# Redesigning a minibinder for a STAS domain-containing protein

The target is a STAS domain-containing protein from Planctomycetota.

Target sequence: MGIRLFSEDILMIDLPPQPQQSDEFETLNTMLGDTVDCDVVMNFSSVEMLTSESICGLLILAKLLGGAGHELVLCGLPPAINDIFVRTGLLSVFTFADTQAEALARVQGDEVSCTGA

Starting binder sequence: HNKKRKFKGKERKILILFFEDLAIYLKEEFGVDEKVIEKAIKYIKNMEVSEEIEEKFEEVKEEYENVDENDPKEVRKLVALQFDLFLMILYSQ

In silico complex, binder last:
């Protein structure tokens, strides 16, 4: 099982290959409950197939976290999995990072700021 | 039996309704742009229907008729099935 605390307010998740993904999202919903107080970094490096059920779980999770003022960052997407988000138009719905380290830096308060240059 | 067929007119109308419902749900719940779903609708007219797609189509119809719209878990299941069908059609092209 790939759910671990990086700190008191950051969960690190290694999303498993099918068929365990549905159980993973149910576990997350139980752990987060009605009160969301952490950001989530979800690593896709072991994912070979992403079902529509998992995509819907991600949408629900992203909405739950966003509504509580927390982030969901998806990272390590294999090209075939990334293509699913491209083709469905969901790239703009989620936050992505290339690596787990970059995802962590993002949630730890490294805001992306551009000067007006 | 022919393993390769096209959706009939009635089936295409039902499928369009499923994708329109899916698009409305995704837009209202998650802000997803409905234009992606519209692109997929263009494929259904002439696509070949595999046994897997036909079986999924019937599964979505059954779940659609039985869903409790007030139970988020059941709604998520239906949306996942509609998304499955959408992806299967999208990647069959």
């Amino acid at each position: 099982m790939g759910i671990r605390l990086f700190s008191e307010d950051i969960l690190m998740i290694d999303l498993p290959p099918q068929p365990q993904q549905s159980d993973e999202f149910e576990t997350l919903n139980t752990m987060l409950g009605d009160t969301v107080d952490c950001d989530v970094v979800m690593n896709f490096s072991s994912v070979e197939m992403l079902t529509s059920e998992s995509i819907c779980g991600l949408l629900i999770l992203a909405k739950l976290l966003g509504g509580a003022g927390h982030e969901l960052v998806l990272c390590g997407l294999p090209p075939a999995i990334n293509d699913i988000f491209v083709r469905t138009g969901l790239l703009s719905v989620f936050t992505f990072a290339d690596t787990q380290a970059e995802a962590l830096a993002r949630v730890q308060g490294d805001e992306v700021s551009c000067t007006g240059a | 039996h022919n393993k390769k067929r096209k959706f009939k007119g009635k089936e295409r109308k039902i499928l369009i309704l499923f994708f329109e419902d899916l698009a409305i749900y995704l837009k209202e719940e998650f802000g997803v742009d409905e234009k992606v779903i519209e692109k997929a609708i263009k494929y259904i007219k002439n696509m070949e229907v595999s046994e897997e797609i036909e079986e999924k189509f019937e599964e979505v119809k059954e779940e659609y008729e039985n869903v409790d719209e007030n139970d988020p878990k059941e709604v998520r299941k239906l949306v996942a099935l509609q998304f499955d069908l959408f992806l299967m059609i999208l990647y069959s092209q």

All structures and outcomes here are computational predictions, and none has been checked by experiment.

## Round 1: E29Q, K73E and F83Q

The binder's Glu29 forms a salt bridge with target Lys63, Lys73 has no steady partner, and Phe83 rests against target Ser52, Ile55, Cys56 and Thr88. In silico, these swaps should lower affinity. The variant cannot be placed reliably on the target. Polar glutamine may suit Phe83's largely nonpolar site poorly, but the effects cannot be separated.

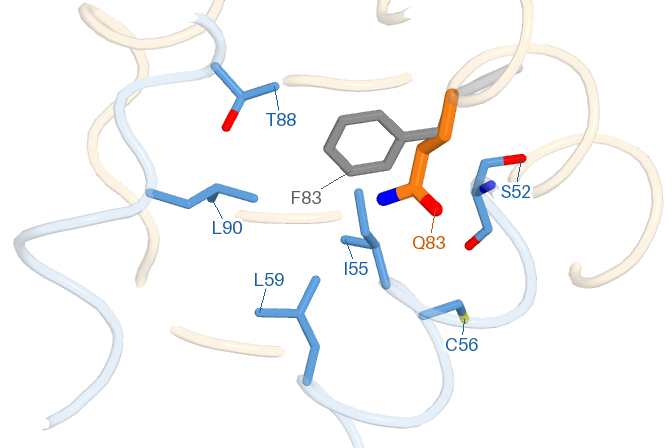
F83Q near target Ile55, Cys56 and Thr88, with the old side chain gray, the new one orange and target residues blue. The close-ups each come from a single predicted structure, whose polar contacts are dashed; the discussion ignores those that don't recur across predictions.

## Round 2: L87A and Y91L

The binder's Leu87 touches target Ser52, while Tyr91 hydrogen-bonds to target Asp83 and lies against target Arg87. The pair is predicted to reduce affinity. The binding position becomes uncertain, perhaps because alanine offers less surface and leucine lacks tyrosine's hydroxyl.

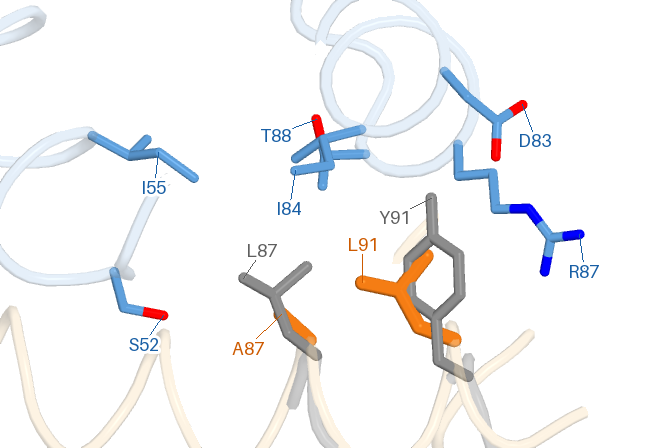
L87A and Y91L, overlaid on the earlier design's pose, near target Ser52, Asp83 and Arg87.

## Round 3: L90W

Leu90, on the binder's fourth helix, leans on target Arg87. The prediction flags a possible affinity loss for L90W. No dependable arrangement emerges; tryptophan may be too bulky here.

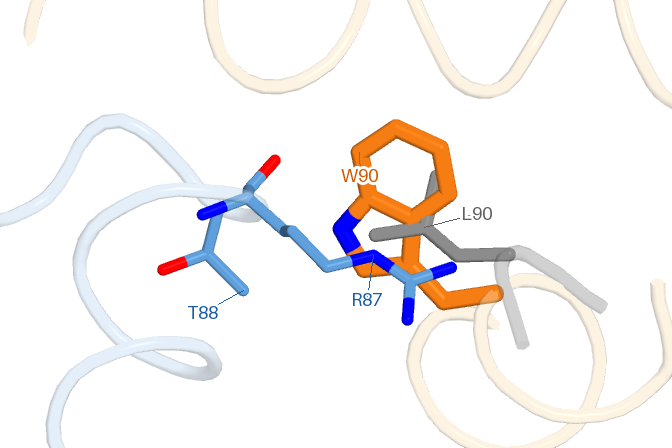
L90W beside target Arg87 and Thr88.

## Round 4: Y91H

This swap changes only the binder's Tyr91, partner of target Asp83 and Arg87. The computed outcome is a loss of binding, with no trustworthy model of the complex. Histidine can hydrogen-bond, but may be too short to reach the aspartate.

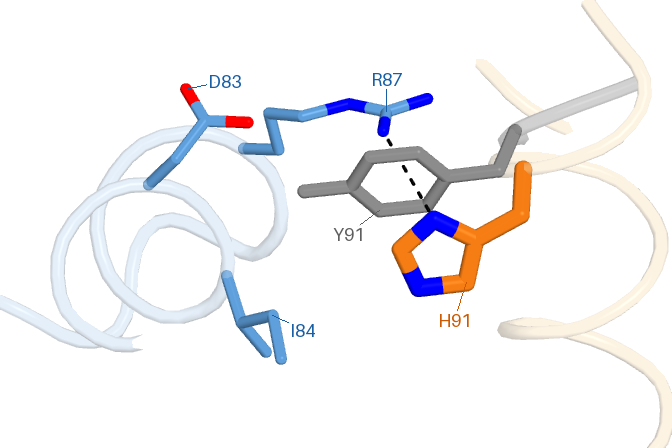
Y91H with target Asp83, Ile84 and Arg87.

## Round 5: A80Y, F83W and F86S

On the binder, Ala80 touches target Glu53, Phe83 covers the patch around target Ile55, and Phe86 grazes target Thr88. Versus the current lead, still the starting design, this variant is predicted to bind more weakly. Its placement is unresolved. The larger rings could crowd the interface, or losing Phe86 could loosen it.

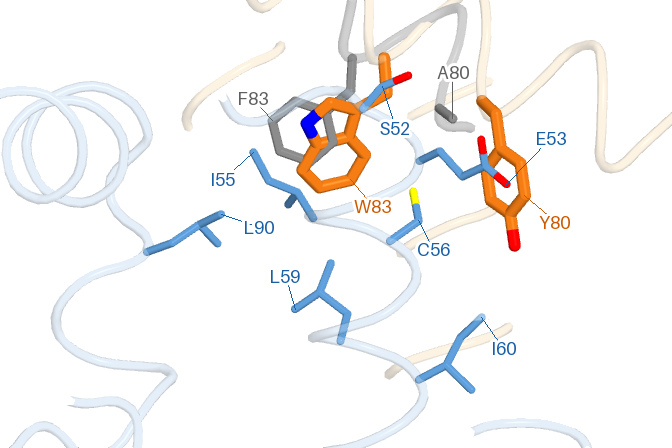
A80Y and F83W near target Glu53, Ile55 and Cys56.

## Round 6: E29R

Glu29, on the binder's first helix, pairs with target Lys63. After E29R, the modelled interface is plausibly less stable. The partners find no convincing fit, possibly because positive arginine repels the lysine.

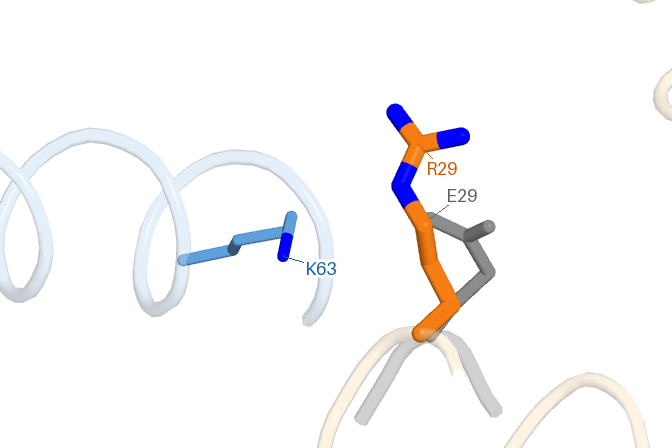
E29R beside target Lys63.

## Round 7: Y91E

The binder's Tyr91 offers its hydroxyl to target Asp83 and its ring to target Arg87. In silico, Y91E should lower affinity. Again the docking is unclear. Glutamate might attract the arginine, but it lacks the ring and could repel the aspartate.

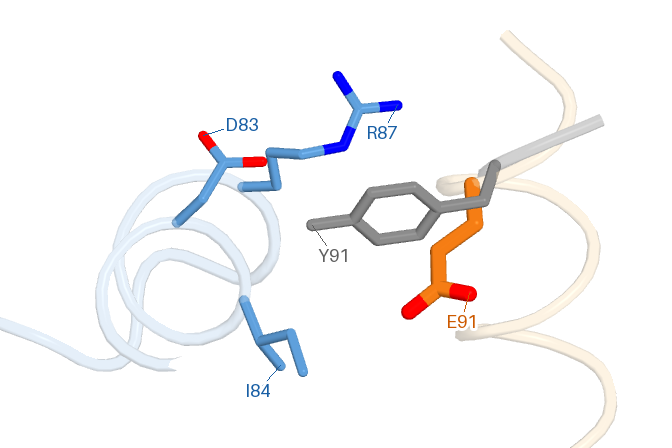
Y91E with target Asp83, Ile84 and Arg87.

## Round 8: F83L

Phe83, on the binder's fourth helix, contacts target Ser52, Ile55, Cys56 and Thr88. F83L greatly enhances predicted affinity and becomes the current lead.

Leucine retains only target Ser52 and Ile55, and binder Asp84 loses a backbone hydrogen bond to that serine, so the contacts alone do not explain the gain. A smaller hydrophobic side chain may let the helix seat more comfortably, consistent with the earlier variants carrying polar glutamine or bulky tryptophan.

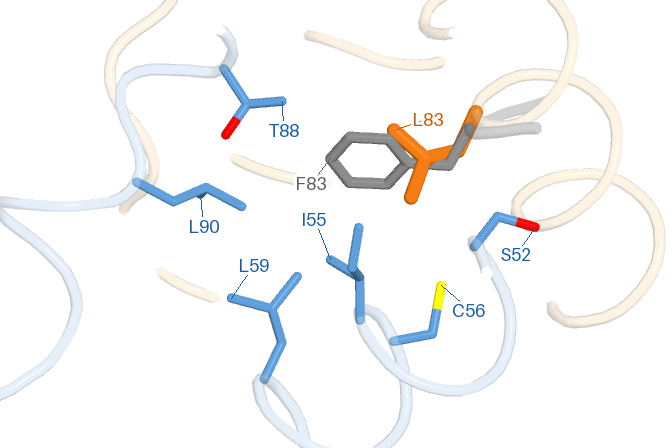
F83L near target Ser52, Ile55, Cys56 and Thr88.

## Round 9: V36P, I41V and Q93N

Val36, on the binder's second helix, touches target Thr88 and Gly89; binder Ile41 and Gln93 have no steady partners. The prediction flags a possible affinity gain, and all three swaps join the current lead.

Pro36 keeps the threonine contact, Val41 still has none, and Asn93 just brushes target Arg87. Proline may stiffen the start of its helix, but no swap can be credited individually.

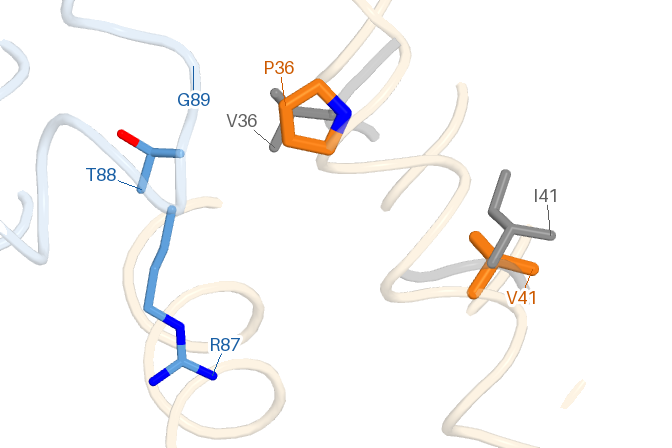
V36P and I41V, shown with target Arg87, Thr88 and Gly89.

## Round 10: F30L and D84E

The binder's Phe30 lies across target Leu59, Ile60 and Lys63, and Asp84 touches target Ser52. The computed outcome is a large loss of binding. The complex has no reliable geometry. Leucine may cover too little of Phe30's site, though this round cannot distinguish the swaps.

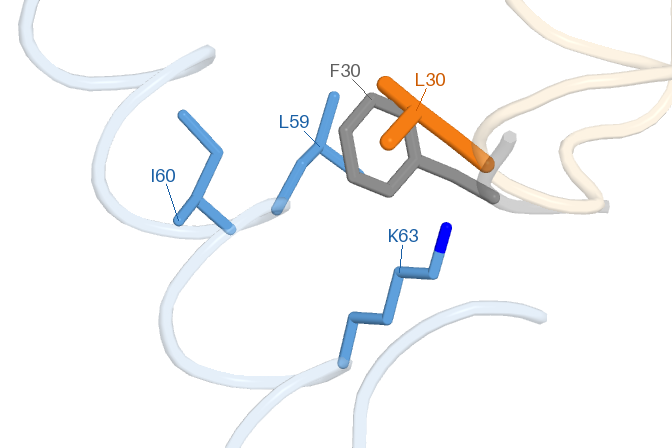
F30L, overlaid on the earlier design's pose, near target Leu59, Ile60 and Lys63.

## Round 11: P36F

The binder's Pro36 sits against target Thr88. Versus the current lead, P36F is probably the weaker binder in the prediction. The new ring still touches that threonine, but binder Phe86 no longer does, suggesting that extra bulk displaces a useful contact.

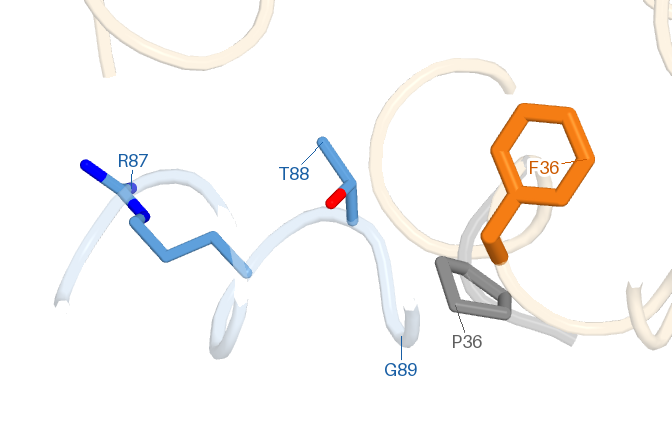
P36F near target Arg87, Thr88 and Gly89.

## Round 12: F30I and V32F

The binder's Phe30 covers target Leu59, Ile60 and Lys63, while Val32, in the following loop, meets target Leu90 and Val93. After these swaps, the modelled interface is plausibly far less stable. No clear binding mode remains. Isoleucine could underfill its site, phenylalanine could overfill the other, or both.

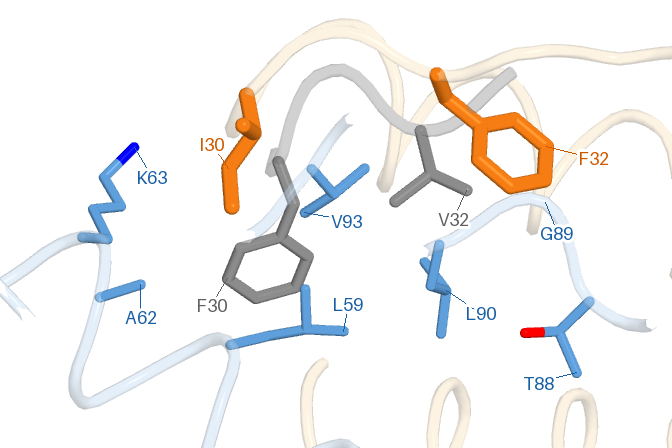
F30I and V32F near target Leu59, Lys63, Leu90 and Val93.

## Round 13: D84E

The binder's Asp84 rests against target Ser52. In silico, D84E should leave affinity about the same, and it is not kept.

Glutamate approaches the like charge of target Glu53, while binder Val32 gains contact with target Gly89; these effects may offset each other. This result points to F30L as the likely cause of round 10's predicted loss.

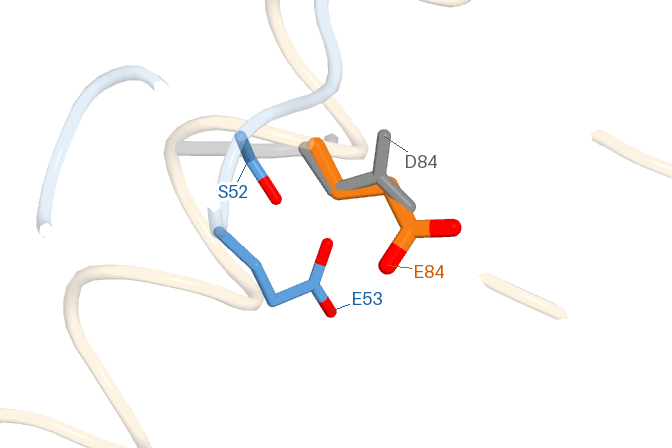
D84E beside target Ser52 and Glu53.

## Round 14: E29Y, F30Y and Y91N

The binder's Glu29 holds target Lys63 through a salt bridge and a backbone hydrogen bond, and Phe30 covers target Leu59, Ile60 and Lys63. Binder Tyr91 hydrogen-bonds to target Asp83 and the Ile84 backbone, resting against target Ile84 and Arg87. Together, the swaps sharply reduce predicted affinity.

Tyr29 keeps only the backbone bond, Tyr30 preserves the old contacts, and Asn91 has no steady partner. Losing Tyr91's network is a likely contributor, given the earlier swaps there.

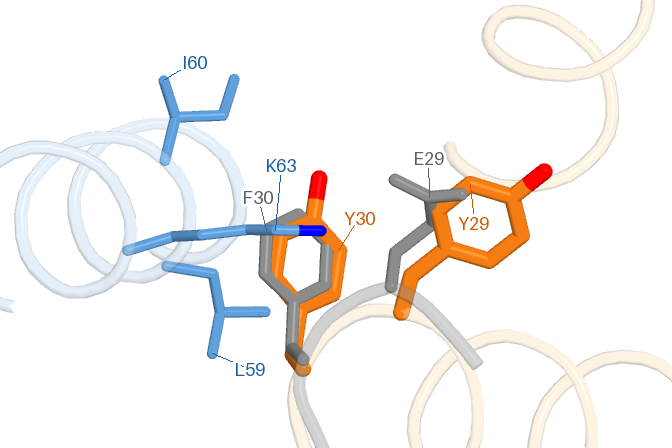
E29Y and F30Y near target Leu59, Ile60 and Lys63.

## Round 15: E29D and L90G

The binder's Glu29 pairs with target Lys63, and Leu90 both leans on target Arg87 and makes a backbone hydrogen bond with it. The prediction flags a possible large affinity loss.

Both backbone bonds survive, but the salt bridge and leucine's side-chain contact disappear. At target Ser52, binder Asp84 gains hydrogen bonds while binder Ala80 and Leu87 let go, and binder Tyr91 loses its bond to target Ile84. Flexible glycine may unsettle the fourth helix.

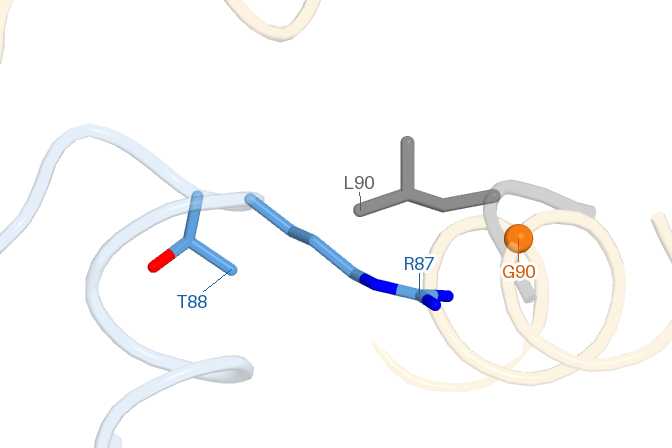
L90G beside target Arg87 and Thr88.

## Round 16: E29S

Here only the binder's Glu29, with its salt bridge and backbone bond to target Lys63, changes. The computed outcome is no real change in binding, so the current lead stays.

Serine keeps the backbone bond, and binder Asp84 gains a hydrogen bond to target Ser52. The salt bridge thus looks dispensable, shifting suspicion in round 15 toward L90G.

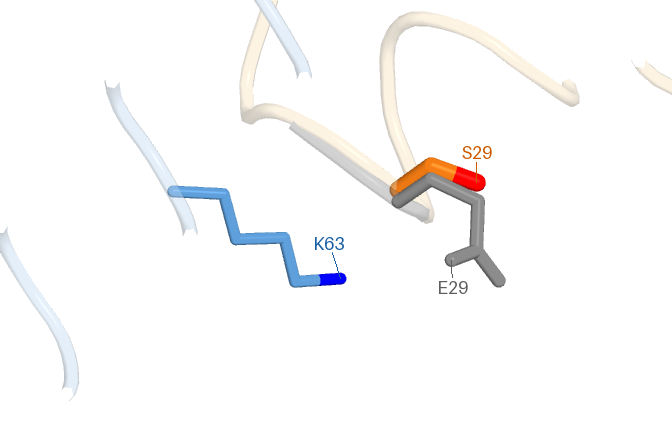
E29S beside target Lys63.

## Round 17: V60A and R76L

Val60, on the binder's third helix, has no steady target contact, and Arg76, on its fourth, touches target Ile60. Versus the current lead, this variant is predicted to be the stronger binder, and both swaps are carried forward.

Leu76 reaches target Cys56 as well as Ile60, Ala60 of the binder still makes no steady contact, and binder Asp84 gains a hydrogen bond to target Ser52. Leucine plausibly suits this nonpolar patch better than charged arginine, although V60A may also contribute.

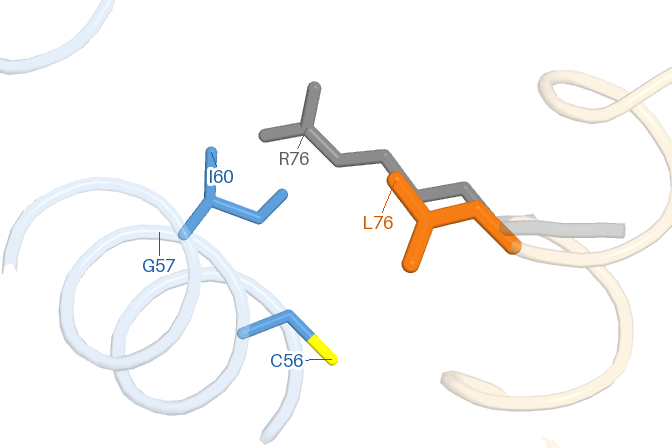
R76L near target Cys56, Gly57 and Ile60.

## Round 18: F30V

The binder's Phe30 still spans target Leu59, Ile60 and Lys63. After F30V alone, the modelled interface is plausibly far less stable. The binder cannot be positioned with confidence. As with leucine and isoleucine, a smaller aliphatic side chain seems unable to replace the ring's broad surface.

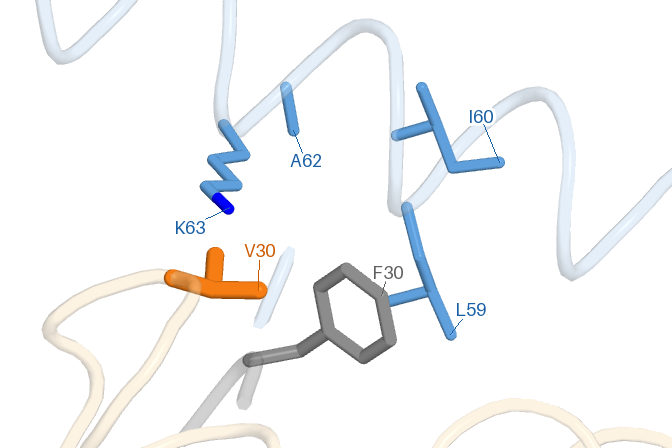
F30V near target Leu59, Ile60, Ala62 and Lys63.

## The resulting design

The best design overall comes from round 17 and carries V36P, I41V, V60A, R76L, F83L and Q93N. Its interface is modelled with confidence, and its predicted binding is far better than the starting design's.

Final binder sequence: HNKKRKFKGKERKILILFFEDLAIYLKEEFGVDEKPIEKAVKYIKNMEVSEEIEEKFEEAKEEYENVDENDPKEVLKLVALQLDLFLMILYSN

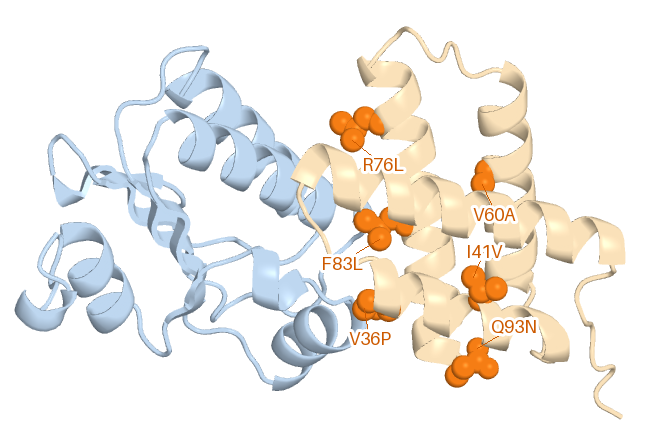
The whole final complex, with the target pale blue, the binder pale orange and side chains that differ from the start as orange spheres.

## What this target wants

The predictions favor hydrophobic side chains of well-matched size along the target helix from Ser52 to Lys63. That means binder Phe30 over target Leu59 and Ile60, and binder Leu83, rather than phenylalanine, against target Ser52 and Ile55. Binder Leu76 also appears to fit, though it was never tested alone.

Around target Asp83, Ile84 and Arg87, they favor binder Tyr91, which supplies both a ring and a hydroxyl, with binder Leu90 alongside. Compact binder residues, Val32 and Pro36, serve target Leu90, Val93 and Thr88. Binder positions 29 and 84 are more forgiving, accepting serine and glutamate respectively.

On the binder, the predictions argue against smaller aliphatic residues at 30, added bulk at 36 or 90, replacing Tyr91, and a positive charge at 29 facing target Lys63.